# Reading the interface between a minibinder and a phage protein

The target was a phage protein, possibly a single domain of it.

Target sequence: MNLTLNDKRVLRLIKVGAENSITGAEISLITKLAERTVQDIISRLITRYGVPIIGVRHGAFRGYFIPANKEELLDGAKAFYNQVQEEQKRLSVLLNADLESYKELLKGADTNV

Starting minibinder, 70 residues: SDFERLRRAFLRKIPFFLYLVREGAASPELVEAFERTSDAFARGPPAAEEAERALRRFAEVLAEDLKRAA

The site on the target included a loop running from A18 to T23 and another from G59 to R62, which held the aromatic F61. Target helices added the nonpolar A25, L29 and I30 and the acidic E26, E35 and E72. The binder faced this surface with helices 1 and 3.

None of these binders was made or assayed, so all structures and outcomes are predictions. Each variant was built from and compared with the parent, meaning the best design up to that point. Target residues are labelled as such below, and all others belong to the binder.

## Helix 3 and the target's glycine-containing loop

The predicted affinity conferred by A63L trailed that of the parent by a wide margin. A63 had only grazed target A25 and R62, and with leucine there the binder could not be placed reliably. A lightly touching alanine does not always mark spare room, and this one may have sat too close to the target for a bulky nonpolar replacement. The starting design remained the parent.

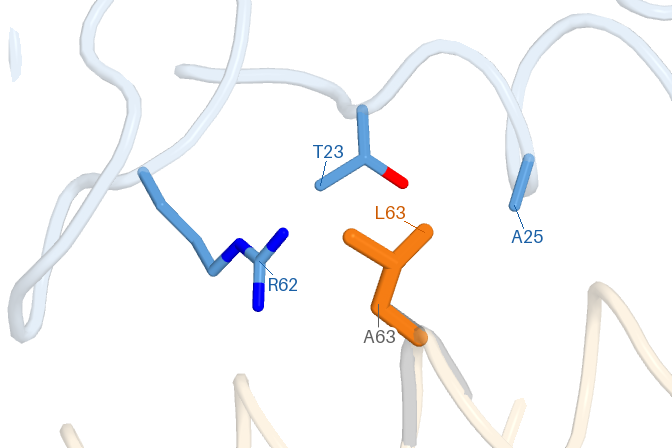
A63L laid onto the parent's pose, with the old side chain in gray, the new one in orange and target T23, A25 and R62 in blue. The close-ups each come from a single predicted structure, whose polar contacts are dashed; the discussion ignores those that don't recur across predictions.

The computed effect of R56E on binding, judged against the parent, was an improvement. Arginine and glutamate both rested against target G59, so the contacts did not explain the gain. A negative charge may simply have suited a loop that carried target R62. R56E was carried forward.

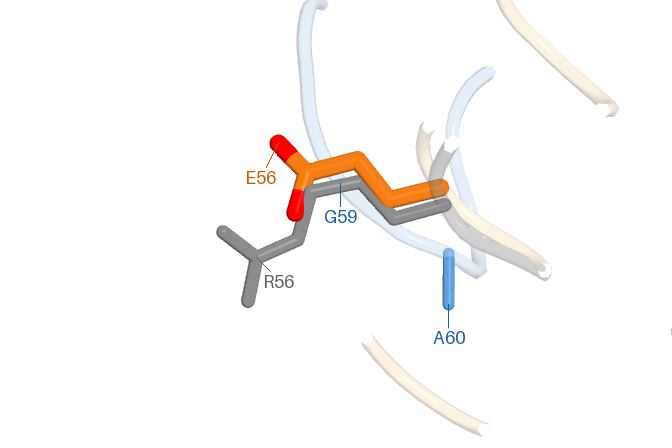
R56E beside target G59 and A60.

## The middle of the binding face

The F16Y variant was predicted to bind far less strongly than the parent. F16, on helix 1, had nestled against target E26, L29 and I30, whereas the tyrosine variant had no dependable bound structure. Tyrosine adds only a hydroxyl, but burying one without a partner is costly, and it may also have crowded the patch. F16 stayed.

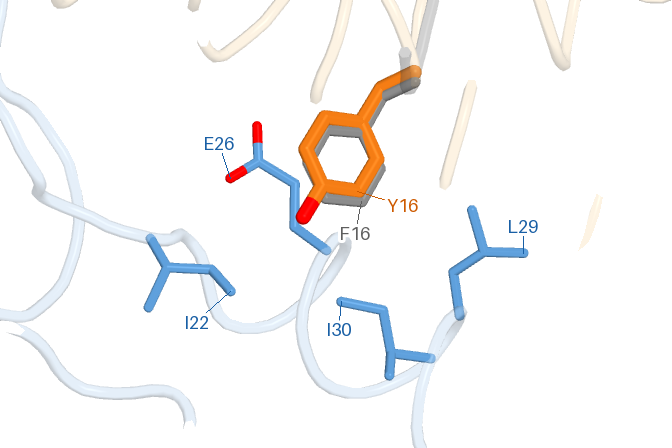
F16Y with target I22, E26, L29 and I30.

E60R was roughly binding-neutral in the prediction. On helix 3, either side chain made only glancing contact with target R62, which probably explains why reversing the charge mattered so little. The change was not kept.

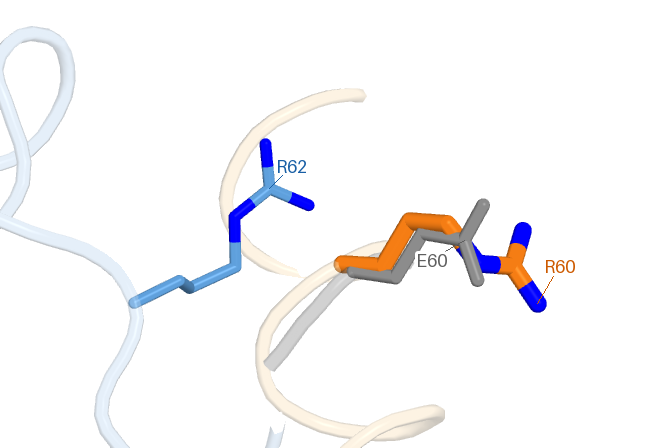
E60R next to target R62.

For K13R, essentially no effect on affinity was expected. K13, on helix 1, had formed a salt bridge with target E26. Arginine instead hydrogen-bonded to target S21 and to the backbone of target A60 and R62. This looked like an even exchange of polar interactions, and the parent retained lysine.

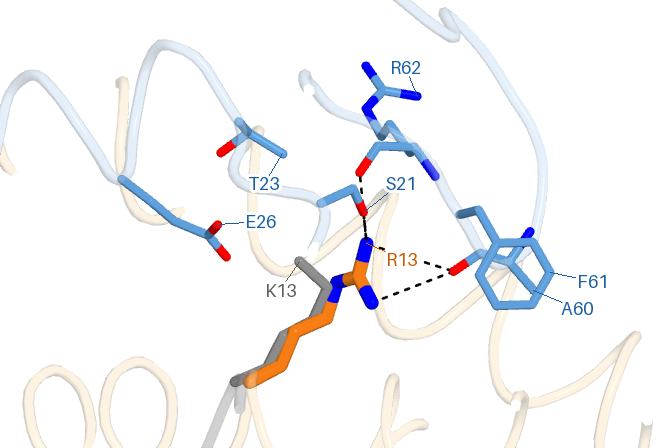
K13R among target S21, T23, E26, A60, F61 and R62.

## Helix 1 along the target loops

The modelled affinity conferred by R5H+R8N fell far below that of the parent. R5 had lain against target E19 and F61 and formed salt bridges with target E19 and E72, while R8 had also paired with target E19. The variant gave no trustworthy placement. Losing positive charge beside these glutamates was a likely cause, though the damage could not be assigned to either change alone. Both were dropped.

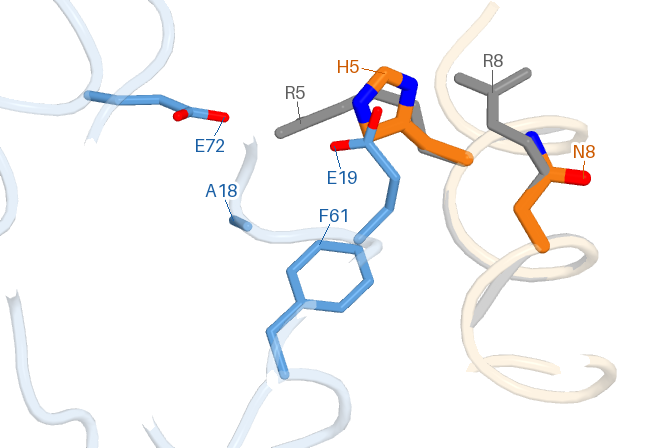
R5H+R8N laid onto the parent's pose, with target A18, E19, F61 and E72.

Judged against the parent, D2Y improved predicted binding. D2, near the beginning of helix 1, had made no lasting contact with the target, but tyrosine reached target F61. An aromatic ring can cover a phenylalanine's nonpolar surface in a way that a short, charged aspartate cannot, which plausibly accounted for the gain. D2Y joined R56E in the parent.

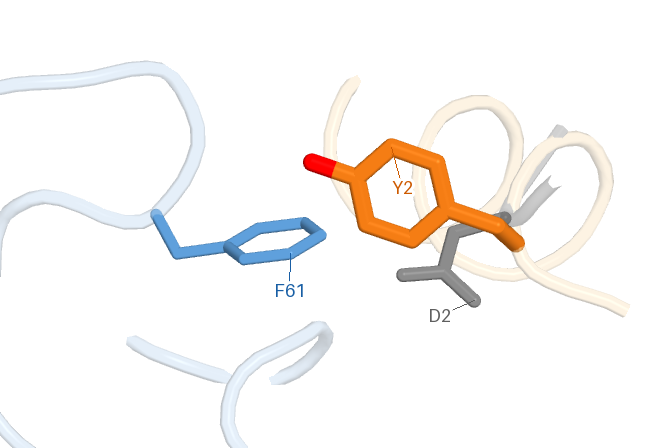
D2Y with target F61.

In the model, the R12N variant seemed to bind more strongly than the parent. There R12 had merely leaned on target N20, whereas asparagine hydrogen-bonded to that residue and to the backbone of target E19. A short amide can both donate and accept hydrogen bonds, and it has less flexibility to lose than arginine, so it probably fitted this loop at lower cost. R12N was kept.

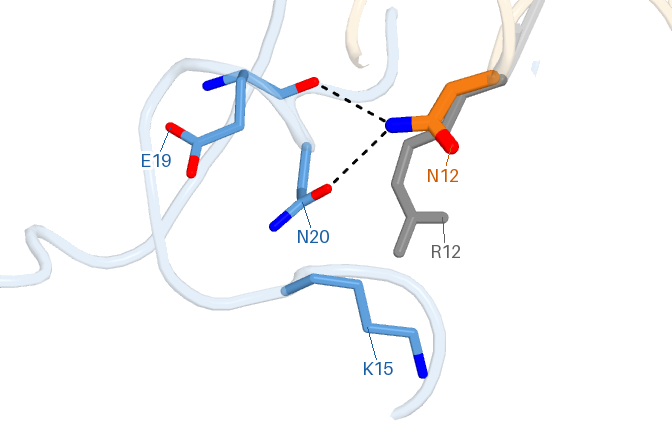
R12N near target K15, E19 and N20.

## Helix 1 between the nonpolar patch and the neighbouring loop

F16V+A59V was a large predicted loss for binding. V16 gave up the ring's contacts with target L29 and I30 and scarcely reached target E26, while position 59 on helix 3 met target R62 as either alanine or valine. Elsewhere, K13 gained contact with target E26 and a hydrogen bond to the backbone of target S21, K67 came near the like charge of target R62, and R5 lost its packing against target E19. Uncovering the nonpolar patch was a plausible cause, but neither change was tried alone. The parent stood.

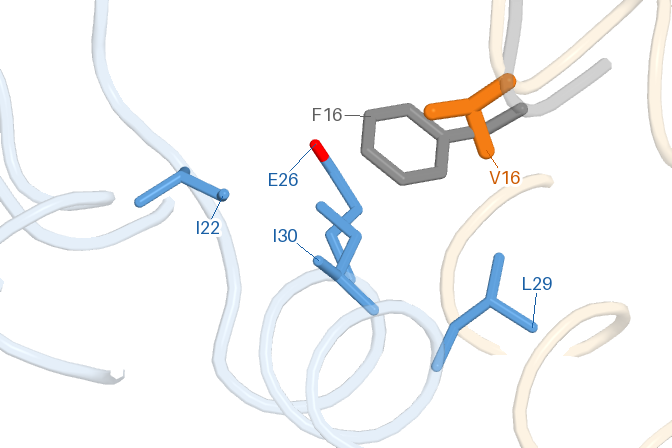
F16V with target I22, E26, L29 and I30.

The expected effect of N12V on affinity was detrimental. Valine's side chain could not make asparagine's hydrogen bonds, and it only brushed target E19 and N20. R8 picked up a hydrogen bond to target N20, apparently without making up the difference. This supported the idea that position 12 benefited from polar atoms and not just from being shorter than arginine. N12 was retained.

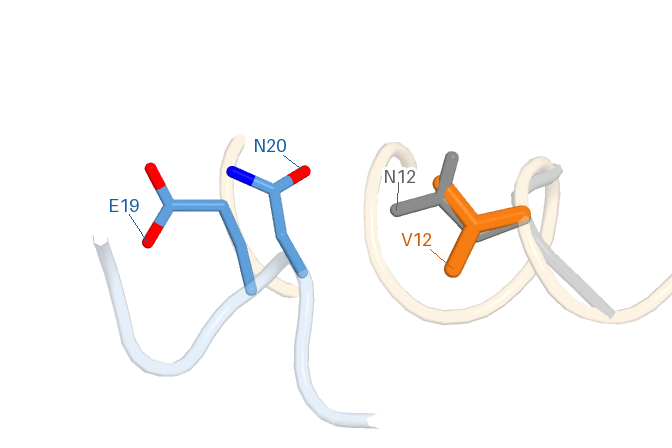
N12V beside target E19 and N20.

The computed affinity conferred by F16W lagged far behind that of the parent. Tryptophan still touched target E26, L29 and I30, but its neighbours rearranged. Y19 lost target L29, L66 exchanged target A25 for target L29, and K13 gained contact with target E26 and a hydrogen bond to the backbone of target S21. The larger ring may have disturbed a close fit, a reading consistent with the tyrosine and valine variants too. Phenylalanine stayed.

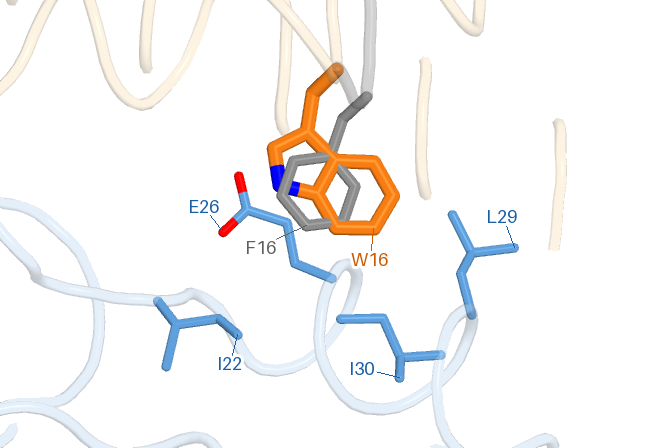
F16W with target I22, E26, L29 and I30.

## Position 5 and the target glutamates

The predicted effect of R5Y on binding, relative to the parent, was a large reduction. Tyrosine lay against target A18, E19 and F61 and hydrogen-bonded to target E19 and E72, where arginine had formed salt bridges. The broader contact evidently did not replace the attraction of opposite charges, and the rigid ring may have been awkward to accommodate. The change was discarded.

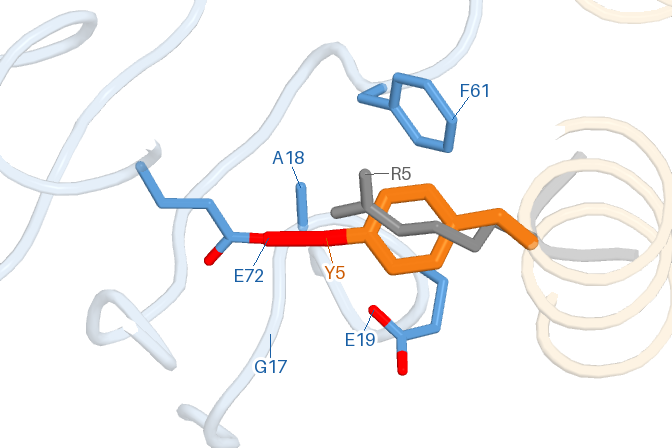
R5Y among target G17, A18, E19, F61 and E72.

The R5Q variant appeared, by prediction, to bind less strongly than the parent. Glutamine still rested on target E19 and hydrogen-bonded to it, but the salt bridges to target E19 and E72 were gone. The loss was milder than with tyrosine, perhaps because glutamine is slim and flexible like arginine. Every replacement tried at this position had given up a dependable positive charge, suggesting that charge mattered here. R5 remained.

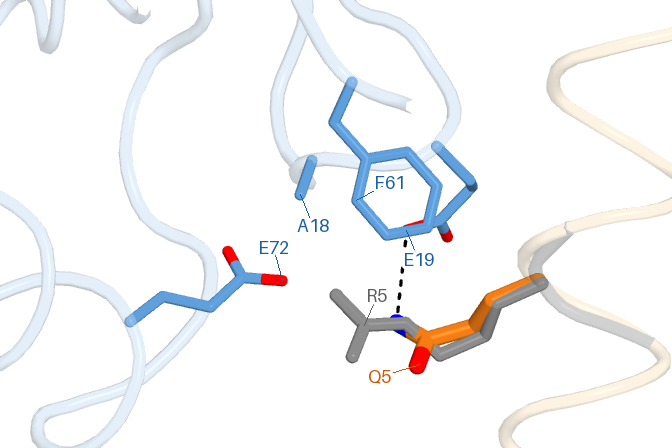
R5Q with target A18, E19, F61 and E72.

## The far end of helix 3

A63N+K67R was a predicted gain for binding. In the parent, A63 had only skimmed target A25 and R62, and K67 had done the same with target A25 and E35. N63 now sat against target T23 and hydrogen-bonded to it, while R67 formed a salt bridge with target E35, although A59 lost its contact with target R62. Asparagine may have found a polar partner that leucine could not use, and arginine's reach may have helped it meet the glutamate. Neither could be credited alone, and both entered the parent.

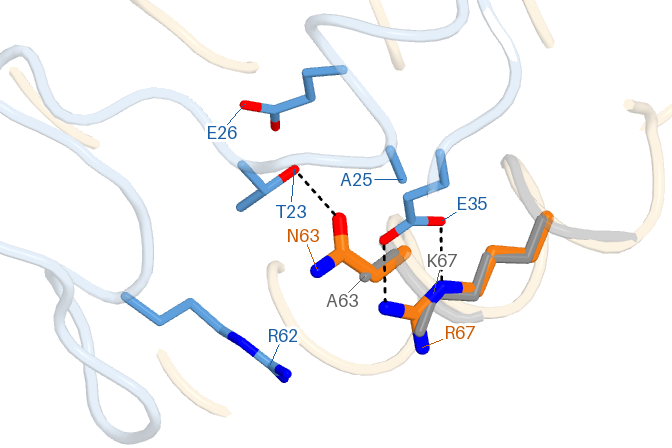
A63N+K67R with target T23, A25, E26, E35 and R62.

## Side chains around the centre of the site

A9H was expected to leave affinity about where it was. A9, on helix 1, had been tucked against target E19 and F61. Histidine kept those contacts, added target S21 and hydrogen-bonded to the backbone of target E19 and A60. Polar groups must shed water to bond at an interface, so the new interactions may only have repaid that cost. The parent kept alanine.

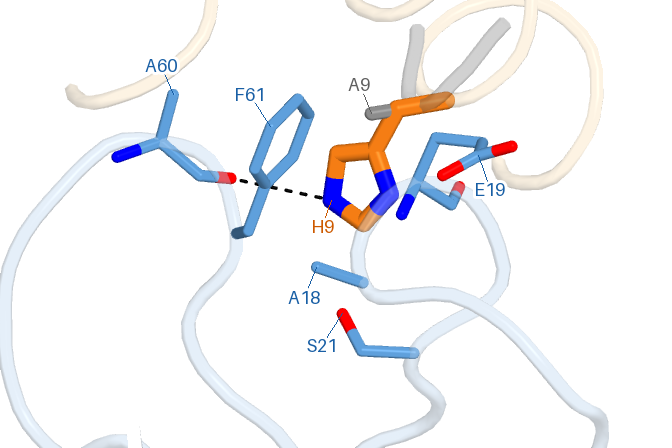
A9H among target A18, E19, S21, A60 and F61.

The predicted affinity conferred by N63S roughly equalled that of the parent. Serine lost the hydrogen bond to target T23 and lay at the fringe of target T23, A25 and R62, while A59 regained its contact with target R62. That recovery may have offset the loss, or R67 may have supplied much of the earlier gain. N63 stayed, though it did not appear essential.

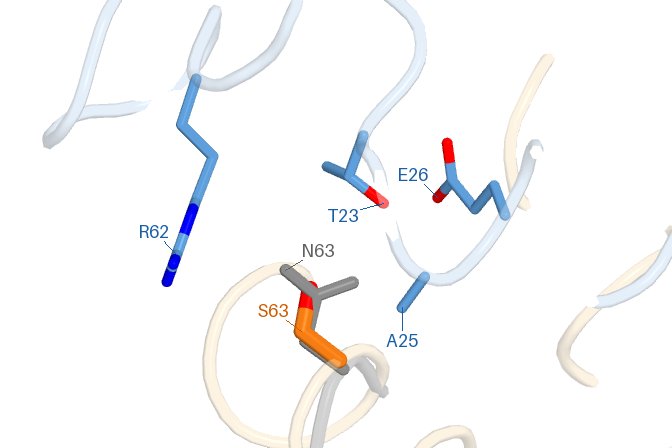
N63S with target T23, A25, E26 and R62.

The modelled effect of L62K on binding, judged against the parent, was about neutral. L62, on helix 3, had hardly reached target E26, whereas lysine formed a salt bridge with it. K13 also gained packing against target E26 and a hydrogen bond to the backbone of target S21. Since K13 already paired with that glutamate in the parent, another lysine may have had little to add. The change was not adopted.

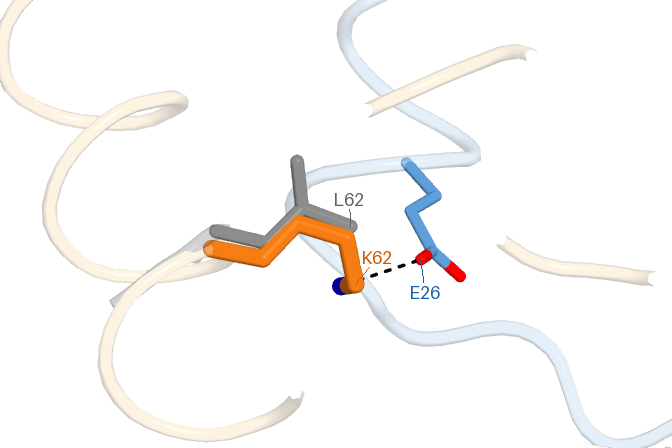
L62K beside target E26.

## The whole interface

The best design carried D2Y+R12N+R56E+A63N+K67R. It was predicted to bind far better than the starting design, and its interface was modelled with confidence.

Final sequence: SYFERLRRAFLNKIPFFLYLVREGAASPELVEAFERTSDAFARGPPAAEEAERALERFAEVLNEDLRRAA

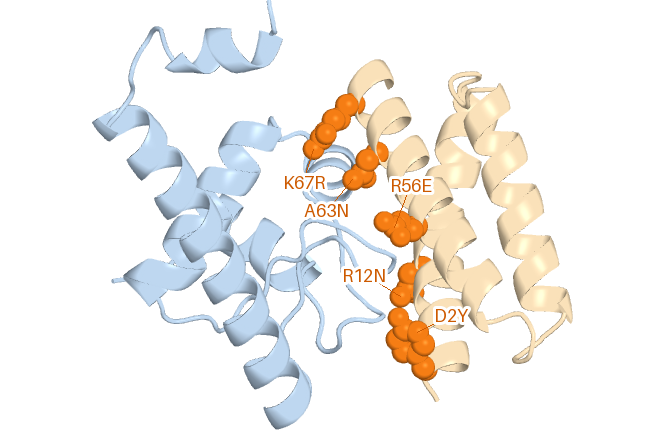
The final complex, with the target in pale blue, the binder in pale orange and the side chains that differ from the start as orange spheres.

On helix 1, the predictions most clearly favored phenylalanine at position 16, against target E26, L29 and I30, and arginine at position 5, paired with target E19 and E72. They also favored an aromatic side chain at position 2, joining L6 and A9 around target F61, and a short amide at position 12 to hydrogen-bond with target E19 and N20. R8 against target E19, K13 paired with target E26 and Y19 against target L29 completed this face, with arginine serving about equally well at position 13.

On helix 3, they favored glutamate over arginine at position 56, and arginine at position 67, facing target E35, together with a small polar residue at position 63. L55 and L66 supplied nonpolar contact but were never varied. Extra polar contacts from positions 9 and 62 brought no clear predicted benefit.

The predictions argued against leucine at position 63, valine at position 12, removing the positive charge at position 5, and any of the tried departures from phenylalanine at position 16. Overall, they favored side chains matched to their patch of the target in size, charge and polarity over those that simply touched more of it.